Designing a minibinder against a ribosomal subunit interface protein

The target is the ribosomal subunit interface protein from Burkholderiaceae.

Target sequence: MTLPLDISFRDFPYSKATEDAVIKQASSLARFQAEIVRCRVKLIQLPRQQTPIQSVRVHIDVMTRHDRHLSGHATGEDARAALCEAFREVEFALRREMVRGQSKATIGAKGGM

Starting binder: SDKEIEALAEGVLEKMGVDLPKEDKELIRDGMVEIFSKNPLLFELGQEAINNPKLAKEAIEYILEQGAKLSSDPKARKAFAKALKKFEALNN

Predicted complex (target, then binder):
Amino acid sequence: MTLPLDISFRDFPYSKATEDAVIKQASSLARFQAEIVRCRVKLIQLPRQQTPIQSVRVHIDVMTRHDRHLSGHATGEDARAALCEAFREVEFALRREMVRGQSKATIGAKGGM
Amino acid sequence: SDKEIEALAEGVLEKMGVDLPKEDKELIRDGMVEIFSKNPLLFELGQEAINNPKLAKEAIEYILEQGAKLSSDPKARKAFAKALKKFEALNN
């Protein structure tokens, strides 16, 4: 996988296991790699006042070769679950973007943008 | 496969949950079969509509939008547009 991936831990403790989990989940984007210029993943620990339950926000930002910014995010108690969900949102957005590009080529875009 | 595409179209129509006349439902079903067969990525978005409750609403909206643009039958395009309006009203 040659995806240009950048991983950032923001107020979230670094671990090799979490980094490896991000890399593994990012492999789901491999078939879109020709479209992706940059993929940034941020893991953010959310403030908690009185809970033993860790809350993590994952933000994923993808820039495409057509200068489109696509994003996915999820919040959860488990970083792995939040990563999975956030990457599914990015895949979903990529599929929509790819269909949109095909539709413009086929129909001769309404409004052209 | 053709069977998978037909099953997916039926599943998306059922998941959409919009009260429509039988004629409109048939137009939308046939229109979805058409656009799924022509657009593999759109077919995958249909699968998300069935398999992913979090993304189902967005997937269905997008499929209806694409049907309103891409279906070759003008009656189907109108049916997609009508269904989209009703679906958005239910989910807003």
């Amino acid at each position: 996988m040659t995806l240009p991936l950048d991983i950032s831990f923001r107020d979230f403790p670094y671990s090799k296991a979490t980094e490896d989990a991000v890399i593994k989940q990012a492999s789901s984007l491999a078939r879109f790699q020709a479209e992706i210029v940059r993929c940034r993943v941020k893991l953010i620990q959310l403030p908690r006042q009185q809970t033993p339950i860790q809350s993590v926000r994952v933000h994923i930002d993808v820039m495409t070769r057509h200068d489109r910014h696509l994003s996915g995010h999820a919040t959860g108690e488990d970083a792995r679950a939040a990563l999975c969900e956030a990457f599914r949102e990015v895949e979903f957005a990529l599929r929509r973007e790819m269909v949109r590009g095909q539709s413009k080529a086929t129909i001769g875009a309404k409004g052209g943008m | 496969s053709d069977k998978e595409i037909e099953a997916l179209a039926e599943g998306v129509l059922e998941k959409m949950g919009v009260d429509l006349p039988k004629e409109d439902k048939e137009l939308i079903r046939d229109g979805m079969v058409e656009i799924f067969s022509k657009n593999p990525l759109l077919f995958e978005l249909g699968q998300e509509a069935i398999n992913n409750p979090k993304l189902a609403k967005e997937a269905i909206e997008y499929i209806l939008e694409q049907g309103a643009k891409l279906s070759s039958d003008p009656k189907a395009r109108k049916a997609f547009a009508k269904a989209l309006k009703k679906f958005e009203a239910l989910n807003n």

Every structure and every change in binding described here is computed rather than measured.

1. Problem: Does E44Q weaken binding relative to the starting binder, the initial reference? Solution: Yes, it is predicted to. Glu44, in binder helix 3, forms salt bridges with target Arg31 and Arg95, while the candidate has no reliable bound model. Glutamine is similar in size but neutral, so the charge probably matters. Glu44 stays.

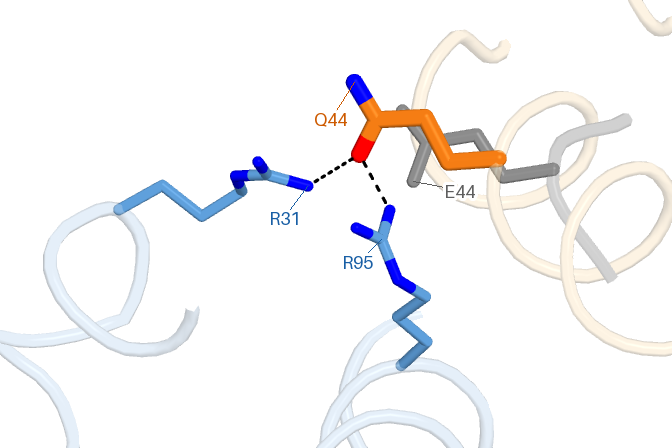
E44Q beside target Arg31 and Arg95, with the old side chain gray, the new one orange and target residues blue. Here and below, any dashes link polar atoms that lie close in one sampled model; only those that persist from model to model count as bonds in the text.

2. Problem: Would you keep or drop a candidate combining L55W and A59F? Solution: Drop it; predicted binding suffers. The binder's loop residue Leu55 and helix 4 residue Ala59 both rest against target Phe92. Aromatic replacements may crowd that ring, but their placement is uncertain and neither edit can be blamed alone.

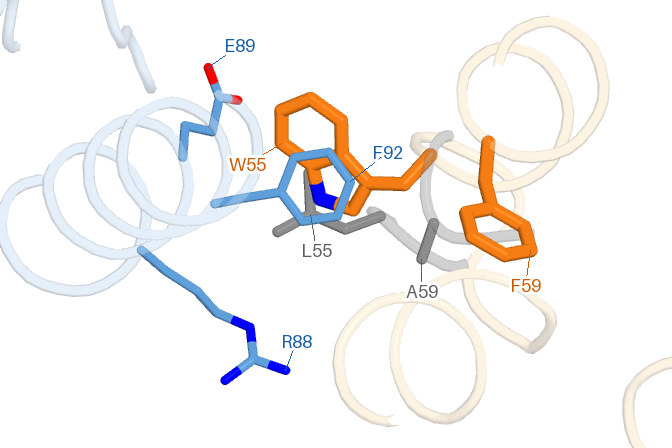
L55W and A59F with target Arg88, Glu89 and Phe92.

3. Problem: What happens to binding if N52R is introduced? Solution: Predicted binding increases. In the binder's loop, Asn52 lies against target Arg88. Arginine keeps that contact and adds a salt bridge to target Glu85, which may outweigh the repulsion from Arg88. Binder Ala49 also gains contact with target Phe92, and binder Lys54 with target His73 and Glu89, though binder Glu48 loses its bridge to target Arg95. This candidate becomes the reference.

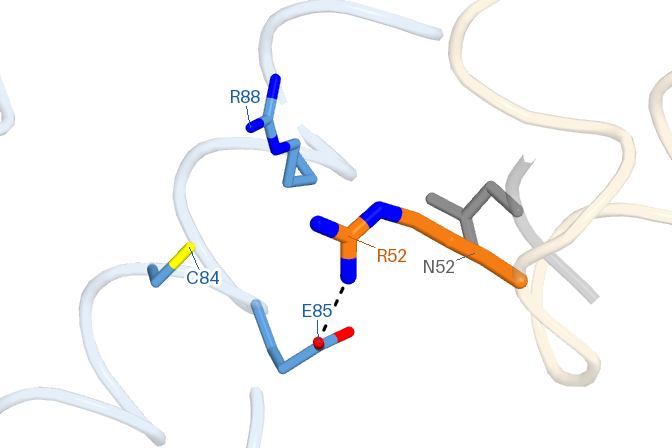
N52R with target Cys84, Glu85 and Arg88.

4. Problem: How does Y62Q compare with the reference? Solution: It is expected to underperform. Tyr62, in binder helix 4, hydrogen-bonds to the backbone of target Arg96 and leans on Arg96 and Arg100. Flexible glutamine may replace those contacts poorly, although the model is too uncertain to show this. The edit is dropped.

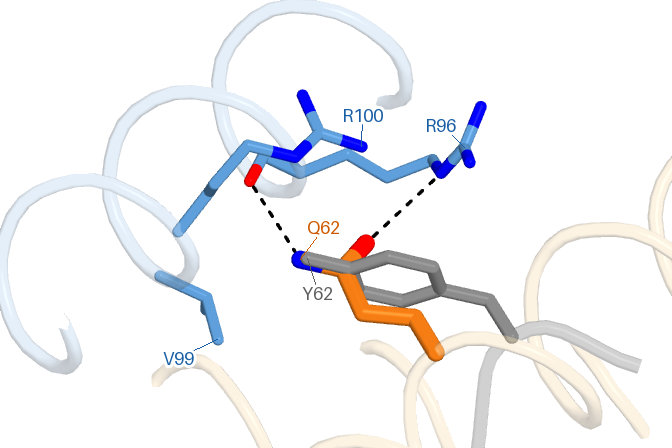
Y62Q with target Arg96, Val99 and Arg100.

5. Problem: Is L55F predicted to be an improvement? Solution: No, a large step backward. Binder Leu55 nestles among target Arg88, Glu89 and Phe92, whereas the candidate cannot be placed with confidence. Phenylalanine is also hydrophobic, so its bulk or rigid shape is the likelier problem. Leu55 stays.

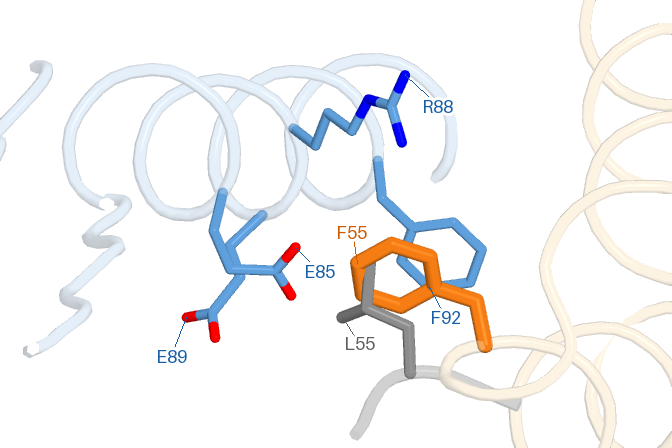
L55F with target Glu85, Arg88, Glu89 and Phe92.

6. Problem: Does Q66S weaken binding? Solution: Yes, sharply, according to the prediction. Gln66, in binder helix 4, only grazes target Val99 and Ser103, yet the shorter serine leaves no dependable model of the complex. Such light contacts do not explain so large a loss. The reference stands.

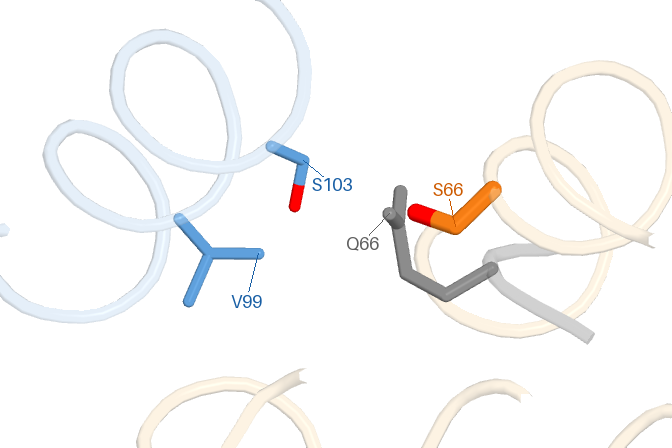
Q66S with target Val99 and Ser103.

7. Problem: Would you keep or drop L55F paired with E58Q? Solution: Drop it; computed binding suffers badly. Binder Leu55 touches target Arg88, Glu89 and Phe92, while Glu58, in binder helix 4, touches Phe92 and forms a salt bridge with target Arg96. The candidate's own contacts are unresolved. Glutamine cannot form that bridge, but L55F fares very poorly alone, so the cost of E58Q is unknown.

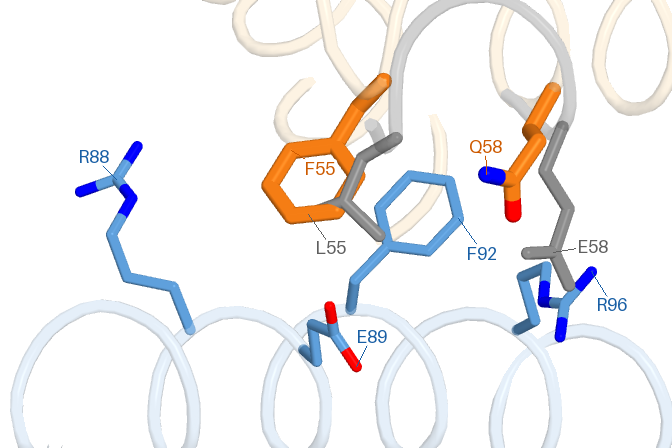
L55F and E58Q with target Arg88, Glu89, Phe92 and Arg96.

8. Problem: What happens to binding with L45Y? Solution: Predicted binding falls steeply. Leu45, in binder helix 3, sits against target Phe92, Arg95 and Arg96, where it suits the aromatic ring and the arginines' hydrocarbon stems. Tyrosine yields no convincing bound arrangement, perhaps because it is too large or too polar. Leu45 stays.

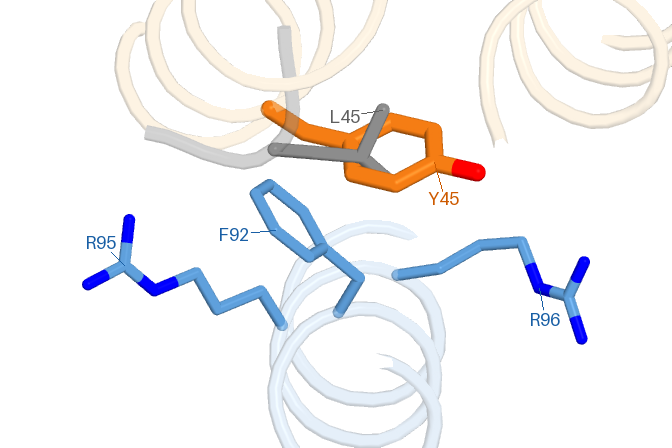
L45Y with target Phe92, Arg95 and Arg96.

9. Problem: How does K54V fare against the reference? Solution: It is predicted to underperform by a wide margin. From the binder's loop, Lys54 hydrogen-bonds to target His73, including its backbone, and forms a salt bridge with target Glu89. Valine lacks both the reach and the charged tip, which probably explains why the candidate has no clear position on the target. It is dropped.

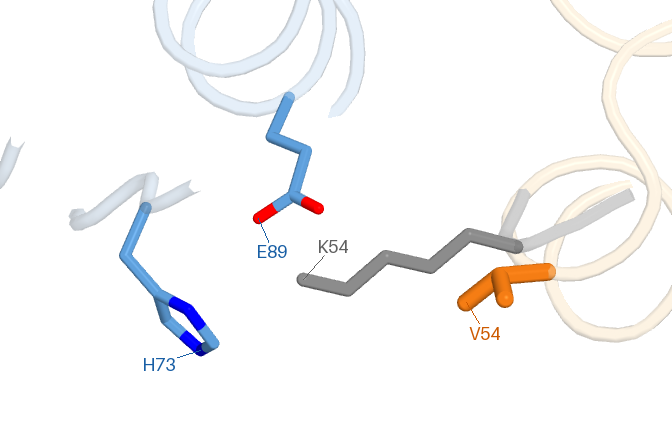
K54V laid onto the earlier design's pose, with target His73 and Glu89.

10. Problem: Is Y62T predicted to improve on the reference? Solution: Yes, it is an improvement. Binder Tyr62 contacts target Arg96 and Arg100; threonine gives up Arg100 but still touches and hydrogen-bonds to Arg96. Binder Asn39 gains a hydrogen bond to target Gln102, and binder Leu41 gains packing against target Phe32 and Arg95, while binder Ala49 and Lys54 lose some contacts. Since glutamine fares worse here, the benefit may come from threonine's compact shape letting the binder settle differently. This becomes the reference.

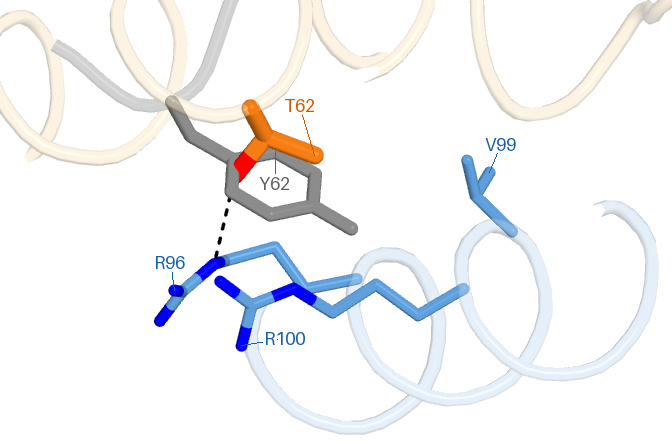
Y62T with target Arg96, Val99 and Arg100.

11. Problem: Does E58M weaken binding? Solution: No, predicted binding looks about the same. Binder Glu58 now lies against target Phe92 and Arg96 without a salt bridge, and methionine makes the same contacts. In this setting, packing seems to matter more than charge. The reference keeps Glu58.

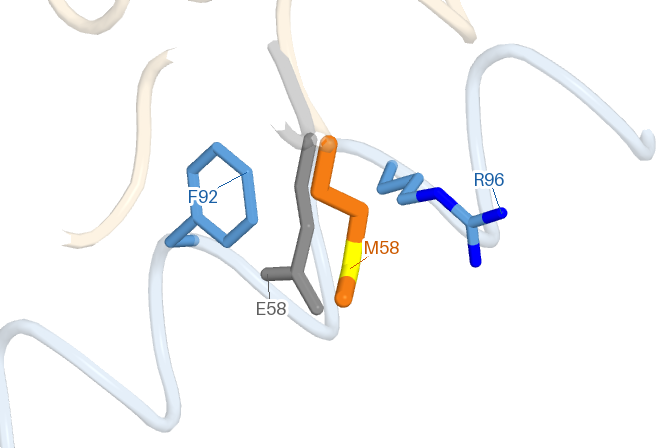
E58M with target Phe92 and Arg96.

12. Problem: Would you keep or drop L45E? Solution: Drop it; modelled binding suffers greatly. Binder Leu45 covers target Phe92, Arg95 and Arg96, and no trustworthy complex emerges with glutamate. Despite the nearby arginines, burying a charge in place of hydrophobic packing probably costs more than a salt bridge could return.

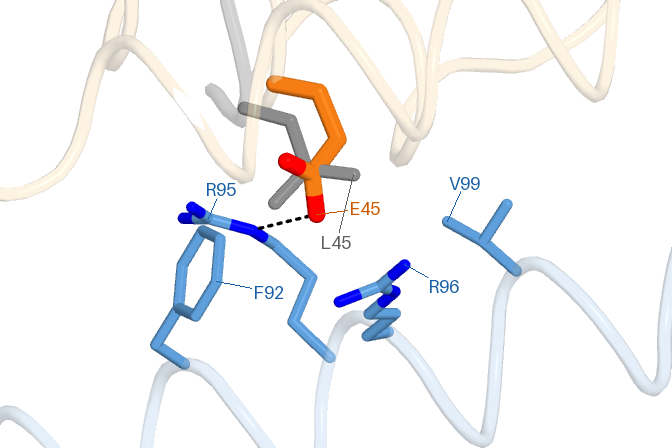
L45E with target Phe92, Arg95, Arg96 and Val99.

13. Problem: What happens to binding when E48D is introduced? Solution: Computed binding increases. In the current reference, Glu48 of binder helix 3 touches target Phe92 and forms a salt bridge with target Arg95. Aspartate does the same, so the contacts do not explain the gain, though a shorter side chain may lose less freedom on binding. Asp48 is carried forward.

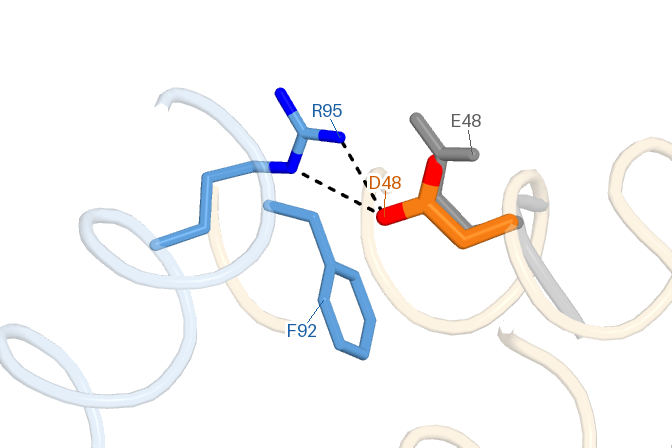
E48D with target Phe92 and Arg95.

14. Problem: How does R52Y together with L55V compare with the reference? Solution: It is expected to outperform it. Binder Arg52 pairs with target Glu85 but sits near the like charge of target Arg88. Tyrosine removes that repulsion, lies along target Glu85, Arg88 and Glu89, and hydrogen-bonds to Glu85 and the Glu89 backbone. Binder Val55 retains leucine's contact with target Phe92. The backbone of binder Asn51 gains a hydrogen bond to Arg88, and binder Lys54 regains its bond to the target His73 backbone and its packing against Glu89. Neither edit can be credited alone, and both enter the reference.

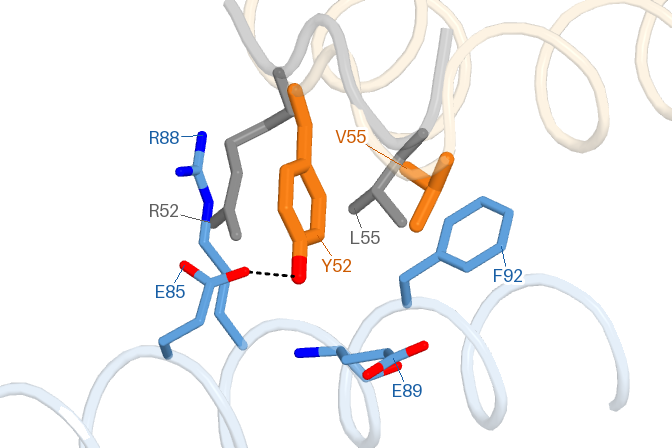
R52Y and L55V with target Glu85, Arg88, Glu89 and Phe92.

15. Problem: Is P40E predicted to be an improvement? Solution: No, it is roughly equal. Pro40, in binder helix 3, has no lasting contact with the target, and glutamate only brushes target Arg31. Binder Leu41 picks up target Met98, but position 40 seems too peripheral for the added charge to help. Pro40 stays.

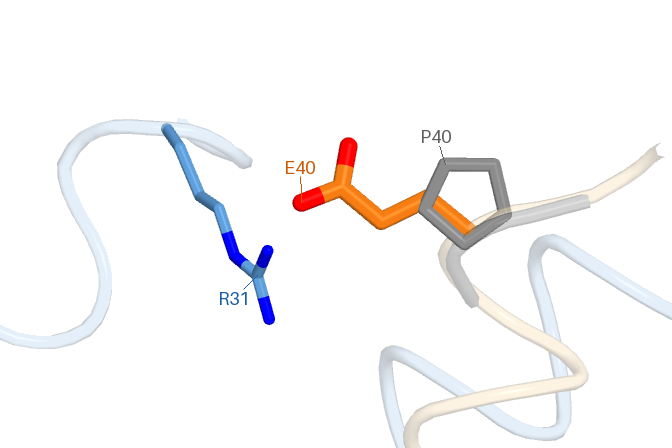
P40E with target Arg31.

16. Problem: Does V55I weaken binding? Solution: Yes, in the prediction it does. Either binder side chain touches target Phe92. With isoleucine, binder Tyr52 gains a hydrogen bond to target Arg88, but binder Asn51 loses its own, and binder Leu45 loses contact with target Arg95 and Arg96. The extra bulk may nudge the interface out of alignment. Val55 stays.

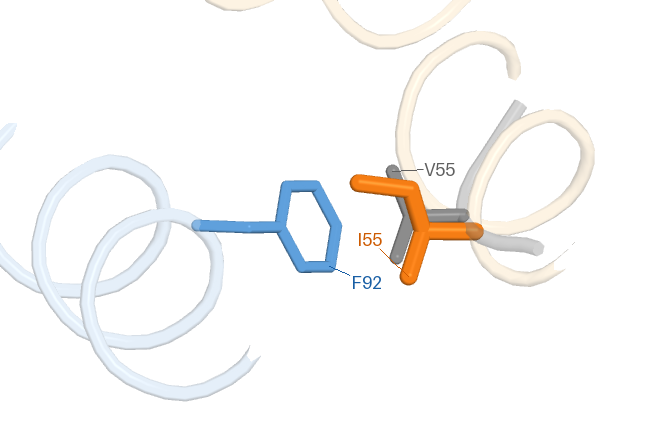
V55I with target Phe92.

The best design overall is candidate 14, which differs from the start by E48D, N52Y, L55V and Y62T. It is predicted to bind far better than the start, with a confidently modelled interface.

Final binder: SDKEIEALAEGVLEKMGVDLPKEDKELIRDGMVEIFSKNPLLFELGQDAINYPKVAKEAIETILEQGAKLSSDPKARKAFAKALKKFEALNN

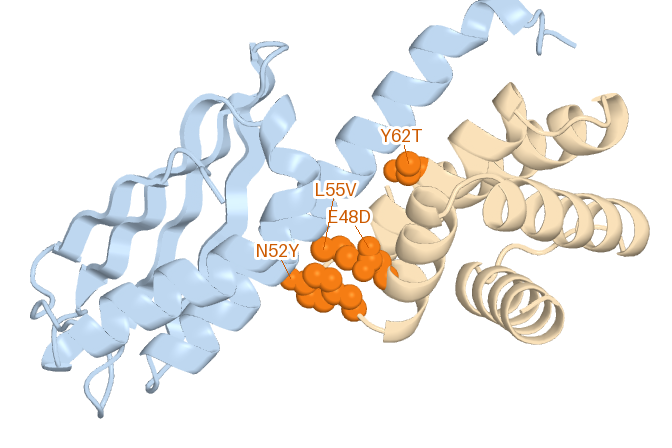
The final complex, with the target pale blue, the binder pale orange and side chains that differ from the start as orange spheres.

The predictions favor a binder that surrounds target Phe92 with modestly sized hydrophobic side chains: Leu45, Val55 and Ala59. Binder Leu41 and Leu42 extend this packing to target Val99, and binder position 58 accepts glutamate or methionine. Alongside, acidic binder residues meet the target's arginines, with Glu44 pairing with Arg31 and Arg95, and the short Asp48 with Arg95.

In the binder's loop, the predictions favor Tyr52, tested only with Val55, against target Glu85, Arg88 and Glu89, and a long, positive Lys54 reaching target His73 and Glu89. In binder helix 4, they favor compact, polar Thr62 beside target Arg96, and Gln66 beside target Val99 and Ser103.

The binder edits they disfavor are aromatic or acidic replacements for Leu45, more bulk at position 55, neutralizing Glu44, shortening Lys54 to valine or Gln66 to serine, and glutamine at position 62.